# Nanobody substitutions at a helical surface of Si:ch73-211l13.2

The target was Si:ch73-211l13.2 from Nothobranchius, possibly a single domain of that protein. The site was largely helical and combined nonpolar side chains with charged ones. Every structure and binding outcome described here was computed, and none came from experiment.

Target sequence: MEGTSASTTLDRKNISNTAPRKAGKARCKWTDDEVKAVERHLLHFITSCKVPDKKECDSCIQAELAALKGRDWVAVKYYIHNRILTLKRKMNK

Starting nanobody (VHH): QVQLVETGGGLVQAGGSLRLSCVASGGSSYILYEGWFRQAPGKERDFVAGIMIVVGMKYYQDSVKGRFTISRDNAKNTVYLQMNSLKPEDTAVYYCKAIFGSLSNRGQFMTVWGRGTLVTVSS

Computed backbone of the complex, before any changes:
């Protein structure tokens, strides 16, 4: 029931209350190097309010293996999704 | 560092038109989004119109659709609000807002507001 925003429905079982493990949870704080790596490739998704698909996320990770070694495509997708939500909130306030 | 300056406010009769301008200066960060808000006396500040700079997507409050048009001149770093068919209820201080991305800011968005320009629509 994710009808409160235009976001995709991705939160069926991706729950984490601790530091990230290999499962790629979206709640861990992203480092500066990770953020720069994602934005080099995926910033236009944020500015167009579009969530990238798996292929697009995987391409980013492959291009940035050193910076994103602890992230899978789900983590990257959640990161972009959360950035879109943050931008939308700032647009209205 | 980034500063926004609005101009173009004034007194106009109902049914008339005004064009507001917002010039951005002083920043090295790139602008992601610019918008107009307004605040009538005793009211909360309300969204009016906005533009996502790179993709050109435009957003409008329902009460202004068809009457107001937002646009941007990228060469002049200026956003415009063309206000047609003005009504007394459009009377407010109009504020320009910008949202910036900064690579050095860990992916954080920054917000800057202008000082506002008064629009008075007399009946």
């Amino acid at each position: 029931m994710e009808g409160t925003s235009a976001s995709t429905t991705l939160d069926r079982k991706n729950i984490s209350n601790t530091a990230p493990r290999k499962a790629g949870k979206a709640r861990c704080k992203w480092t500066d190097d990770e953020v720069k790596a994602v934005e080099r490739h995926l910033l236009h998704f944020i500015t167009s309010c579009k969530v990238p698909d798996k292929k697009e996320c995987d391409s980013c990770i492959q291009a940035e293996l050193a910076a994103l070694k602890g992230r899978d495509w789900v983590a990257v997708k959640y990161y972009i999704h959360n950035r879109i939500l943050t931008l939308k909130r700032k647009m209205n306030k | 560092q980034v500063q926004l300056v609005e101009t173009g406010g004034g007194l106009v009769q109902a049914g008339g038109s005004l064009r507001l301008s917002c010039v951005a200066s002083g920043g090295s960060s790139y602008i992601l989004y610019e918008g107009w808000f307004r605040q009538a006396p005793g009211k909360e500040r309300d969204f009016v119109a906005g533009i996502m700079i790179v993709v050109g997507m435009k957003y409008y409050q329902d009460s202004v659709k068809g009457r107001f048009t937002i646009s941007r001149d990228n060469a002049k770093n200026t956003v415009y609000l063309q206000m047609n068919s003005l009504k007394p209820e459009d009377t407010a201080v109009y504020y320009c807002k910008a949202i910036f991305g900064s690579l050095s800011n860990r992916g954080q968005f920054m917000t800057v507001w202008g000082r506002g320009t008064l629009v008075t629509v007399s009946s």

Residues were numbered sequentially along each chain, without an antibody numbering scheme. All substitutions were in the nanobody, and each mutant was built on and compared with the reference, the best design up to that point.

## CDR3 and CDR2 around target L87 and M91

I99R/F109I altered two CDR3 residues: I99 had rested on target L87, K90 and M91, and F109 on target I46, R83, T86, L87 and K90. The mutant scored far below the starting design and could not be placed reliably. A charge near target K90, removal of the broad aromatic ring, or both may have been responsible.

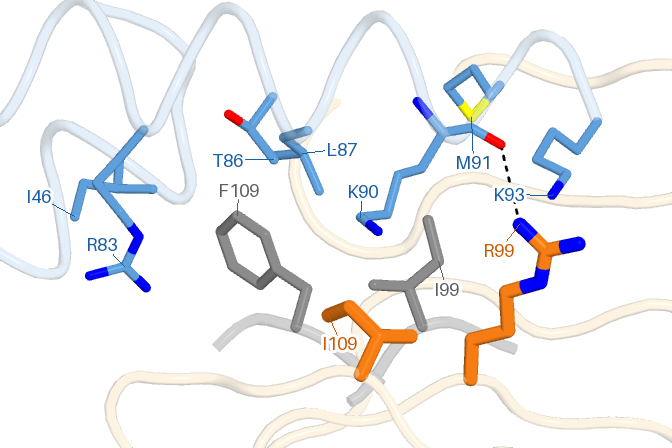
I99R/F109I near target I46, R83, L87, K90 and M91, with old side chains gray, new ones orange and target residues blue. In every panel, a dashed line is a polar contact in that particular model; the text goes by what most predictions agree on, which may be fewer bonds.

Y30H/I99R/Q108K paired the same arginine with changes at Y30, which had no stable contact, and Q108, which grazed target R83. Predicted binding was much weaker, again without a dependable pose. The shared I99R was a suspect, although it was never tested alone.

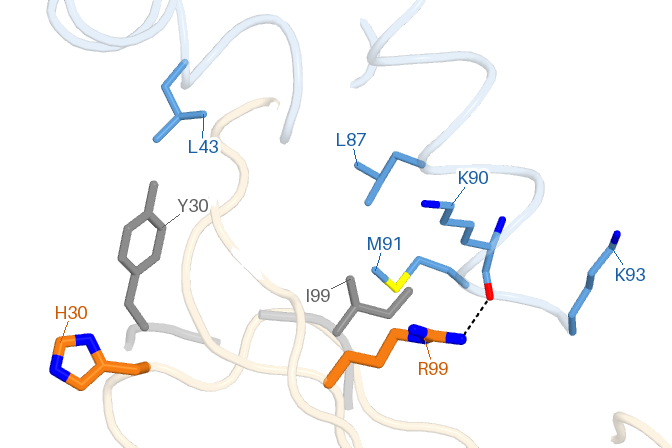
Y30H and I99R near target L43, L87, K90 and M91.

In CDR2, M52L/V54A replaced a methionine lying against target L87 and M91 and a valine with no consistent partner. This mutant outperformed the start in silico and became the reference. L52 met target C49 and M91, while A54 reached target T47. The more compact side chains may have let the loop settle closer, but their contributions were not separated.

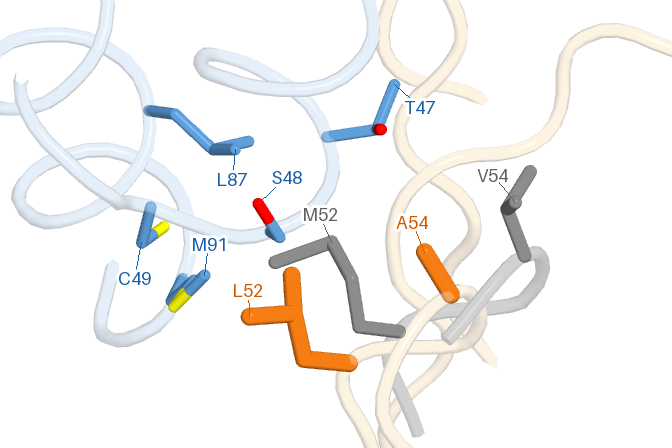
M52L/V54A beside target T47, S48, C49, L87 and M91.

K97F/I99S removed a lysine that hydrogen-bonded to the backbone of target K90 and K93, along with the isoleucine on target L87, K90 and M91. It scored far below the reference, and no trustworthy complex emerged. Phenylalanine cannot donate those bonds, and serine offers little nonpolar surface, so either could have mattered.

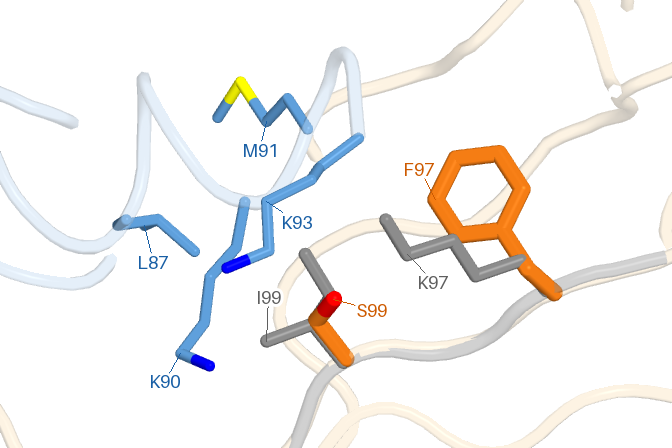
K97F/I99S, overlaid on the reference pose, near target L87, K90, M91 and K93.

L32F/L52V/I99L exchanged nonpolar residues that had touched target T47 (L32), C49 and M91 (L52), and L87, K90 and M91 (I99). The mutant was predicted to bind more weakly. V52 and L99 kept the same partners, and F32 added target L43 and L87, but nanobody Y30 lost a contact it had formed with L43. The new ring may have displaced it.

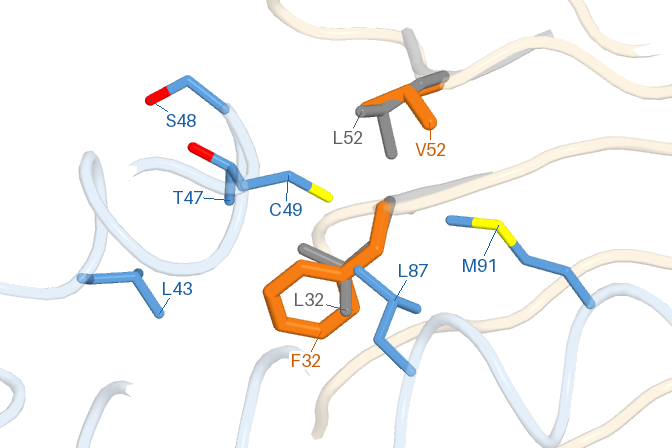
L32F and L52V among target L43, T47, C49, L87 and M91.

Y33W/L52V changed two neighbors of target M91: Y33 had lain against it and hydrogen-bonded to its backbone, and L52 had bridged it and target C49. The pair underperformed in silico. W33 retained the packing without the bond, and V52 only brushed target T47, S48 and M91, suggesting a looser fit.

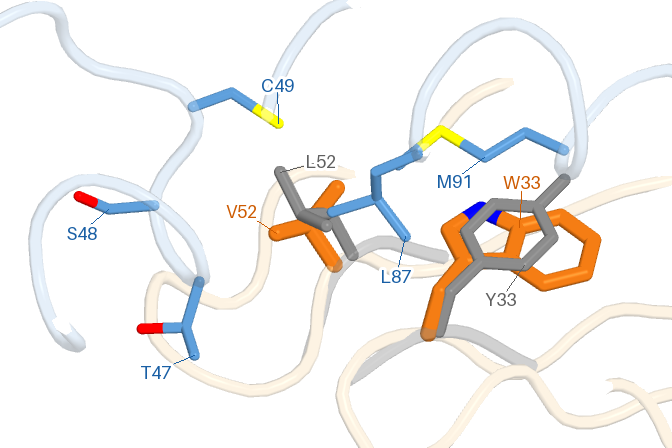
Y33W/L52V around target T47, S48, C49 and M91.

L52F/V55I enlarged the CDR2 residues facing target C49 and M91 (L52) and S48 (V55). The mutant scored far below the reference. Crowding was plausible, but there was no reliable pose in which to check it.

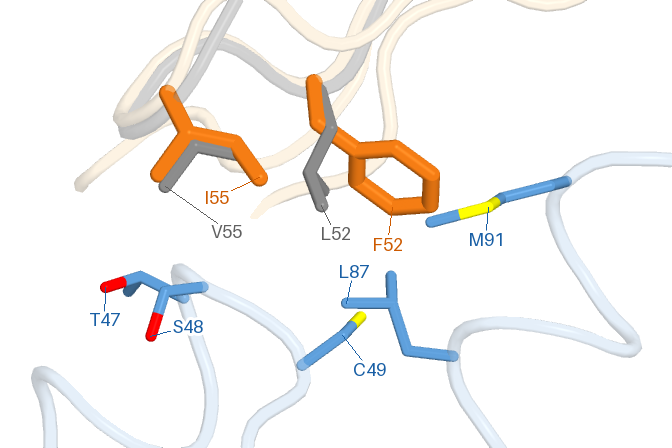
L52F/V55I, superposed on the reference pose, beside target S48, C49 and M91.

## The CDR3 edge near target D32 and K36

R106P removed an arginine that, in the reference, touched target D32 and hydrogen-bonded to the backbone of target W30. The mutant was predicted to bind more tightly and was carried forward. P106 lay against target K36. Proline may have stiffened the loop while removing a positive charge from the vicinity of that lysine.

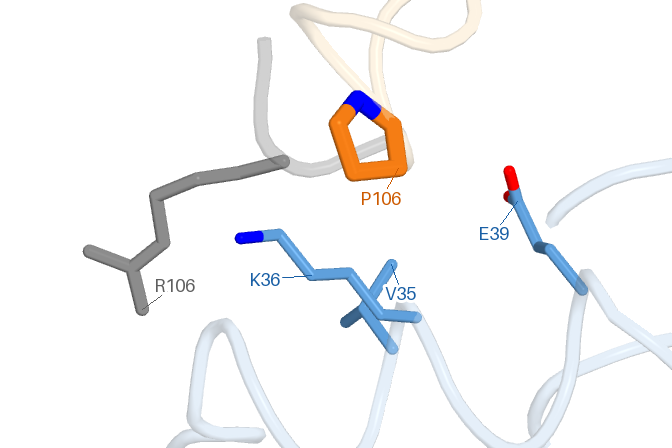
R106P near target V35, K36 and E39, with the earlier nanobody overlaid on the new pose.

Y30I/P106S replaced the tyrosine on target L43 and the proline on target K36. It scored below the reference. I30 found no lasting partner, and S106 merely skimmed target D32, V35 and K36, so reduced packing at either position could have accounted for the decline.

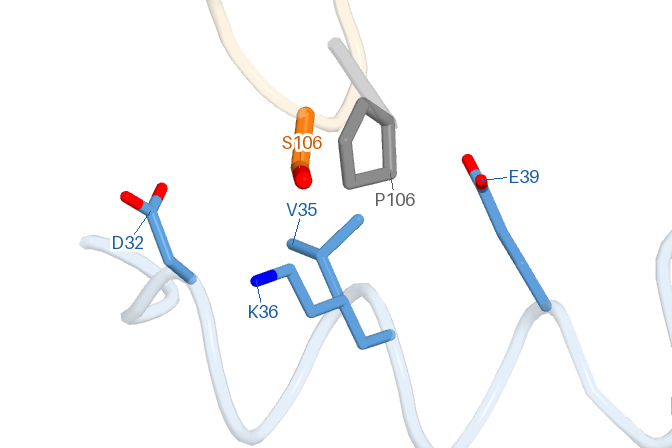
P106S beside target D32, V35, K36 and E39.

## The three loops along target L43 to M91

L32P/L52R/G107D altered L32 on target T47 and L87, L52 on target C49 and M91, and G107, whose backbone hydrogen-bonded to target E39 and R83. Much weaker binding was predicted. P32 and R52 kept their partners, and new hydrogen bonds joined R52 to the target S48 backbone and the P106 backbone to target R83. However, D107 lost the glycine's bonds and only grazed target Y79 and R83, while framework W113 left target K93. An acid near target E39 may have been unfavorable, though the substitutions were not separated.

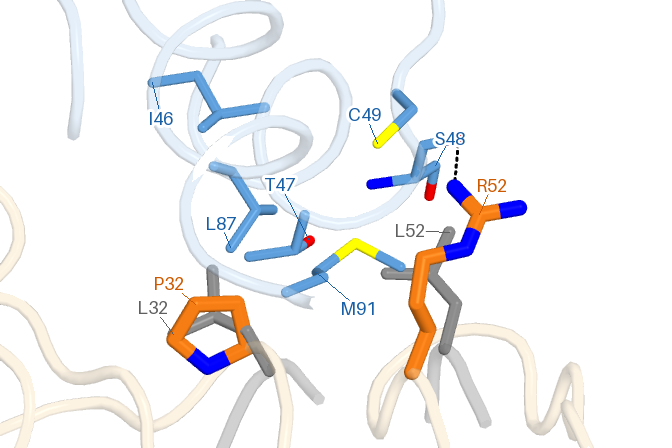
L32P and L52R near target T47, S48, C49, L87 and M91.

Y33M changed only the tyrosine that packed against and hydrogen-bonded to target M91. The mutant underperformed in silico. M33 touched target L87 and M91 but made no hydrogen bond, and nanobody L52 and W113 lost target M91 and K93, respectively. As with Y33W, the missing hydroxyl was a likely factor.

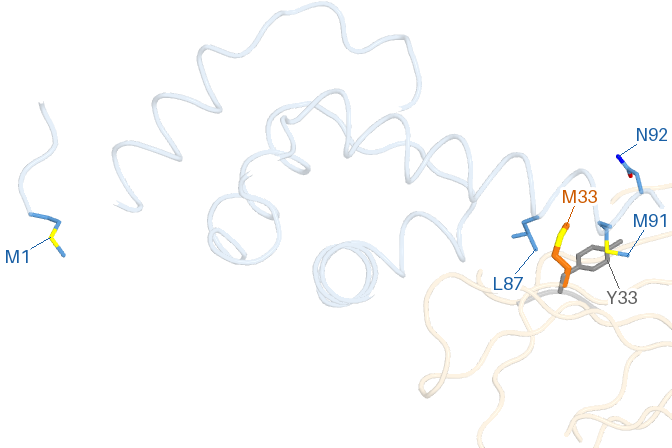
Y33M beside target L87, M91 and N92.

L32F/I99T replaced the leucine on target T47 and L87 and the isoleucine on target L87, K90 and M91. This combination scored below the reference. F32 spread onto target L43 and I46, and nanobody K97 gained packing with target K93, but T99 retained only L87. A polar group at 99 may have cost more than the ring added, or the ring itself may have fitted poorly.

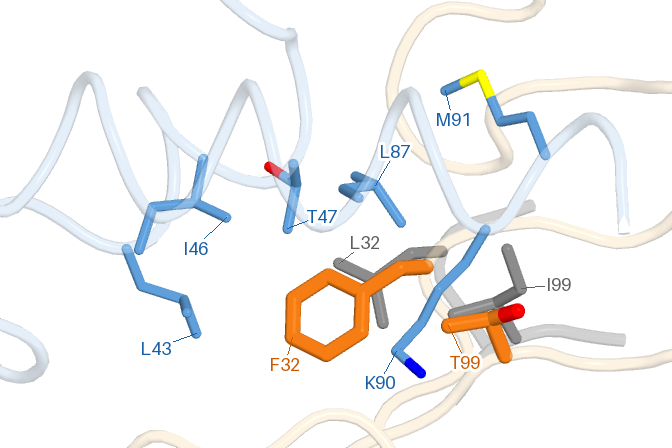
L32F/I99T among target L43, I46, T47, L87, K90 and M91.

I99V/F100A/G101L shortened that same isoleucine and changed two CDR3 residues that had no regular target contact. The mutant outperformed the reference in silico and replaced it. V99 kept target L87 and K90, A100 remained unengaged, and L101 reached target L43. Nanobody Y30 also gained target T47, and P106 gained target D32. Covering L43 with leucine was a plausible benefit, although no mutant isolated G101L.

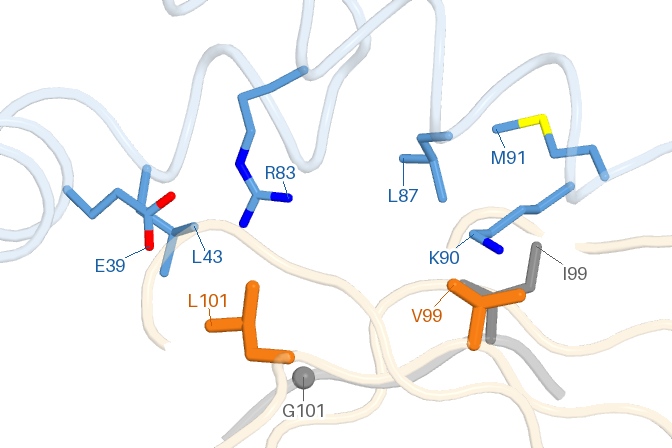
I99V and G101L near target L43, R83, L87, K90 and M91.

G107V added a side chain to the glycine whose backbone now bonded to target R83. Predicted binding was far weaker. V107 preserved that bond and both touched and hydrogen-bonded to target E39, and nanobody L32 regained target L87. Yet nanobody Y30 lost target L43 and T47, and L52 lost target M91. A side chain here probably shifted the nanobody at the expense of packing elsewhere.

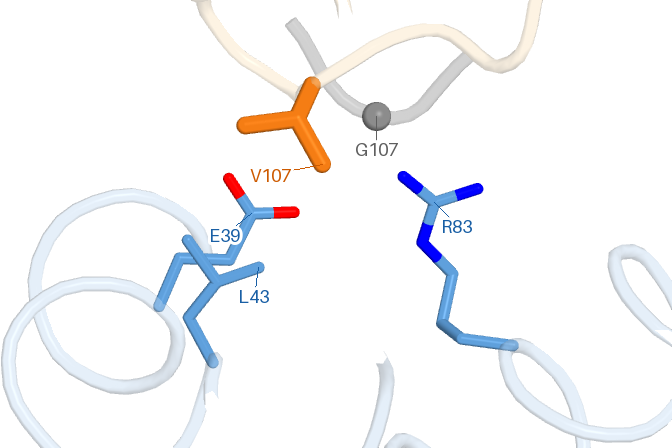
G107V near target E39, L43 and R83, with the reference nanobody overlaid on the mutant pose.

L101H put a polar ring in place of the leucine on target L43. It scored below the reference. H101 still touched L43, but nanobody Y30 lost both target L43 and T47, suggesting that leucine better supported this nonpolar cluster.

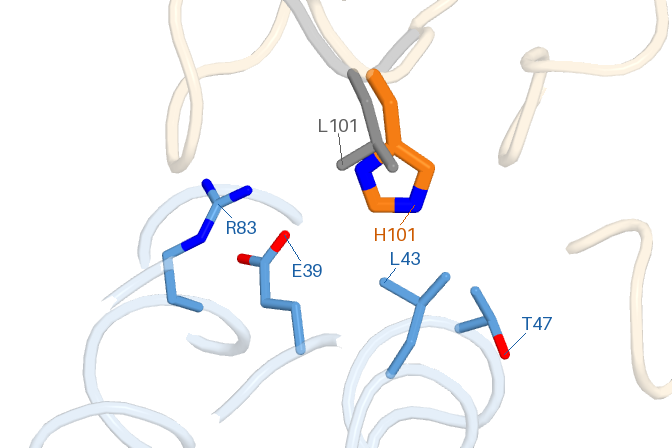
L101H beside target E39, L43, T47 and R83.

L52F/F109I enlarged the leucine on target C49 and M91 and trimmed the phenylalanine spanning target I46, R83, T86, L87 and K90. The mutant underperformed severely in silico and yielded no credible pose. Each substitution had appeared in another mutant that lacked a reliable pose, but neither was examined alone.

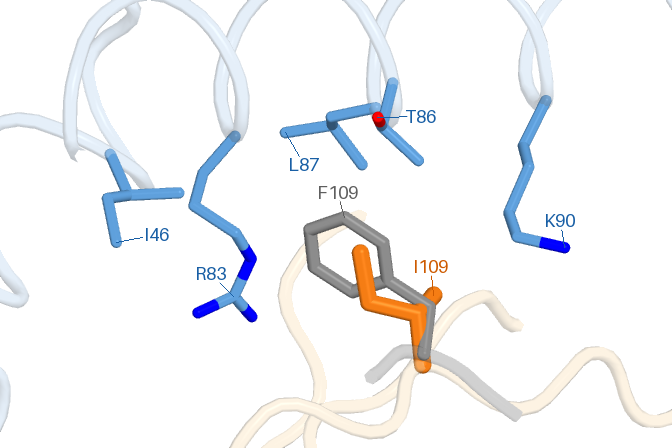
F109I against target I46, R83, T86, L87 and K90.

## The assembled interface

The best design carried M52L/V54A/I99V/F100A/G101L/R106P. It scored far above the start, and its interface was predicted with confidence.

Final nanobody: QVQLVETGGGLVQAGGSLRLSCVASGGSSYILYEGWFRQAPGKERDFVAGILIAVGMKYYQDSVKGRFTISRDNAKNTVYLQMNSLKPEDTAVYYCKAVALSLSNPGQFMTVWGRGTLVTVSS

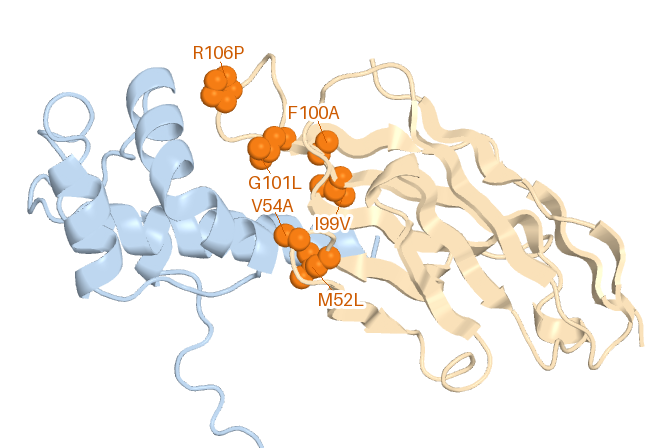
The final complex, with the target pale blue, the nanobody pale orange and side chains that differ from the start as orange spheres.

The predictions favored nonpolar coverage of the target's helices, with nanobody F109 spanning target I46 and R83 through K90, a small aliphatic residue such as V99 on target L87 and K90, and Y30 and L101 on target L43. Leucines at 32 and 52, with compact A54 and V55, suited the stretch from target T47 to C49, and L52 also reached target M91. Nanobody Y33 and K97 supplied hydrogen bonds to the target backbone at M91 and at K90 and K93, respectively, while framework F37, F47 and W113 covered target N92 and K93. In CDR3, the models preferred proline at 106 against target D32, V35 and K36, followed by glycine at 107 bonded to target R83.

Single substitutions argued against valine at 107, methionine at 33 and histidine at 101. Combined substitutions gave less certain grounds for avoiding polar or charged residues at 99, phenylalanine at 32, 52 or 97, valine or arginine at 52, and isoleucine at 109. Extra local contacts did not ensure a better prediction, particularly when packing was lost elsewhere.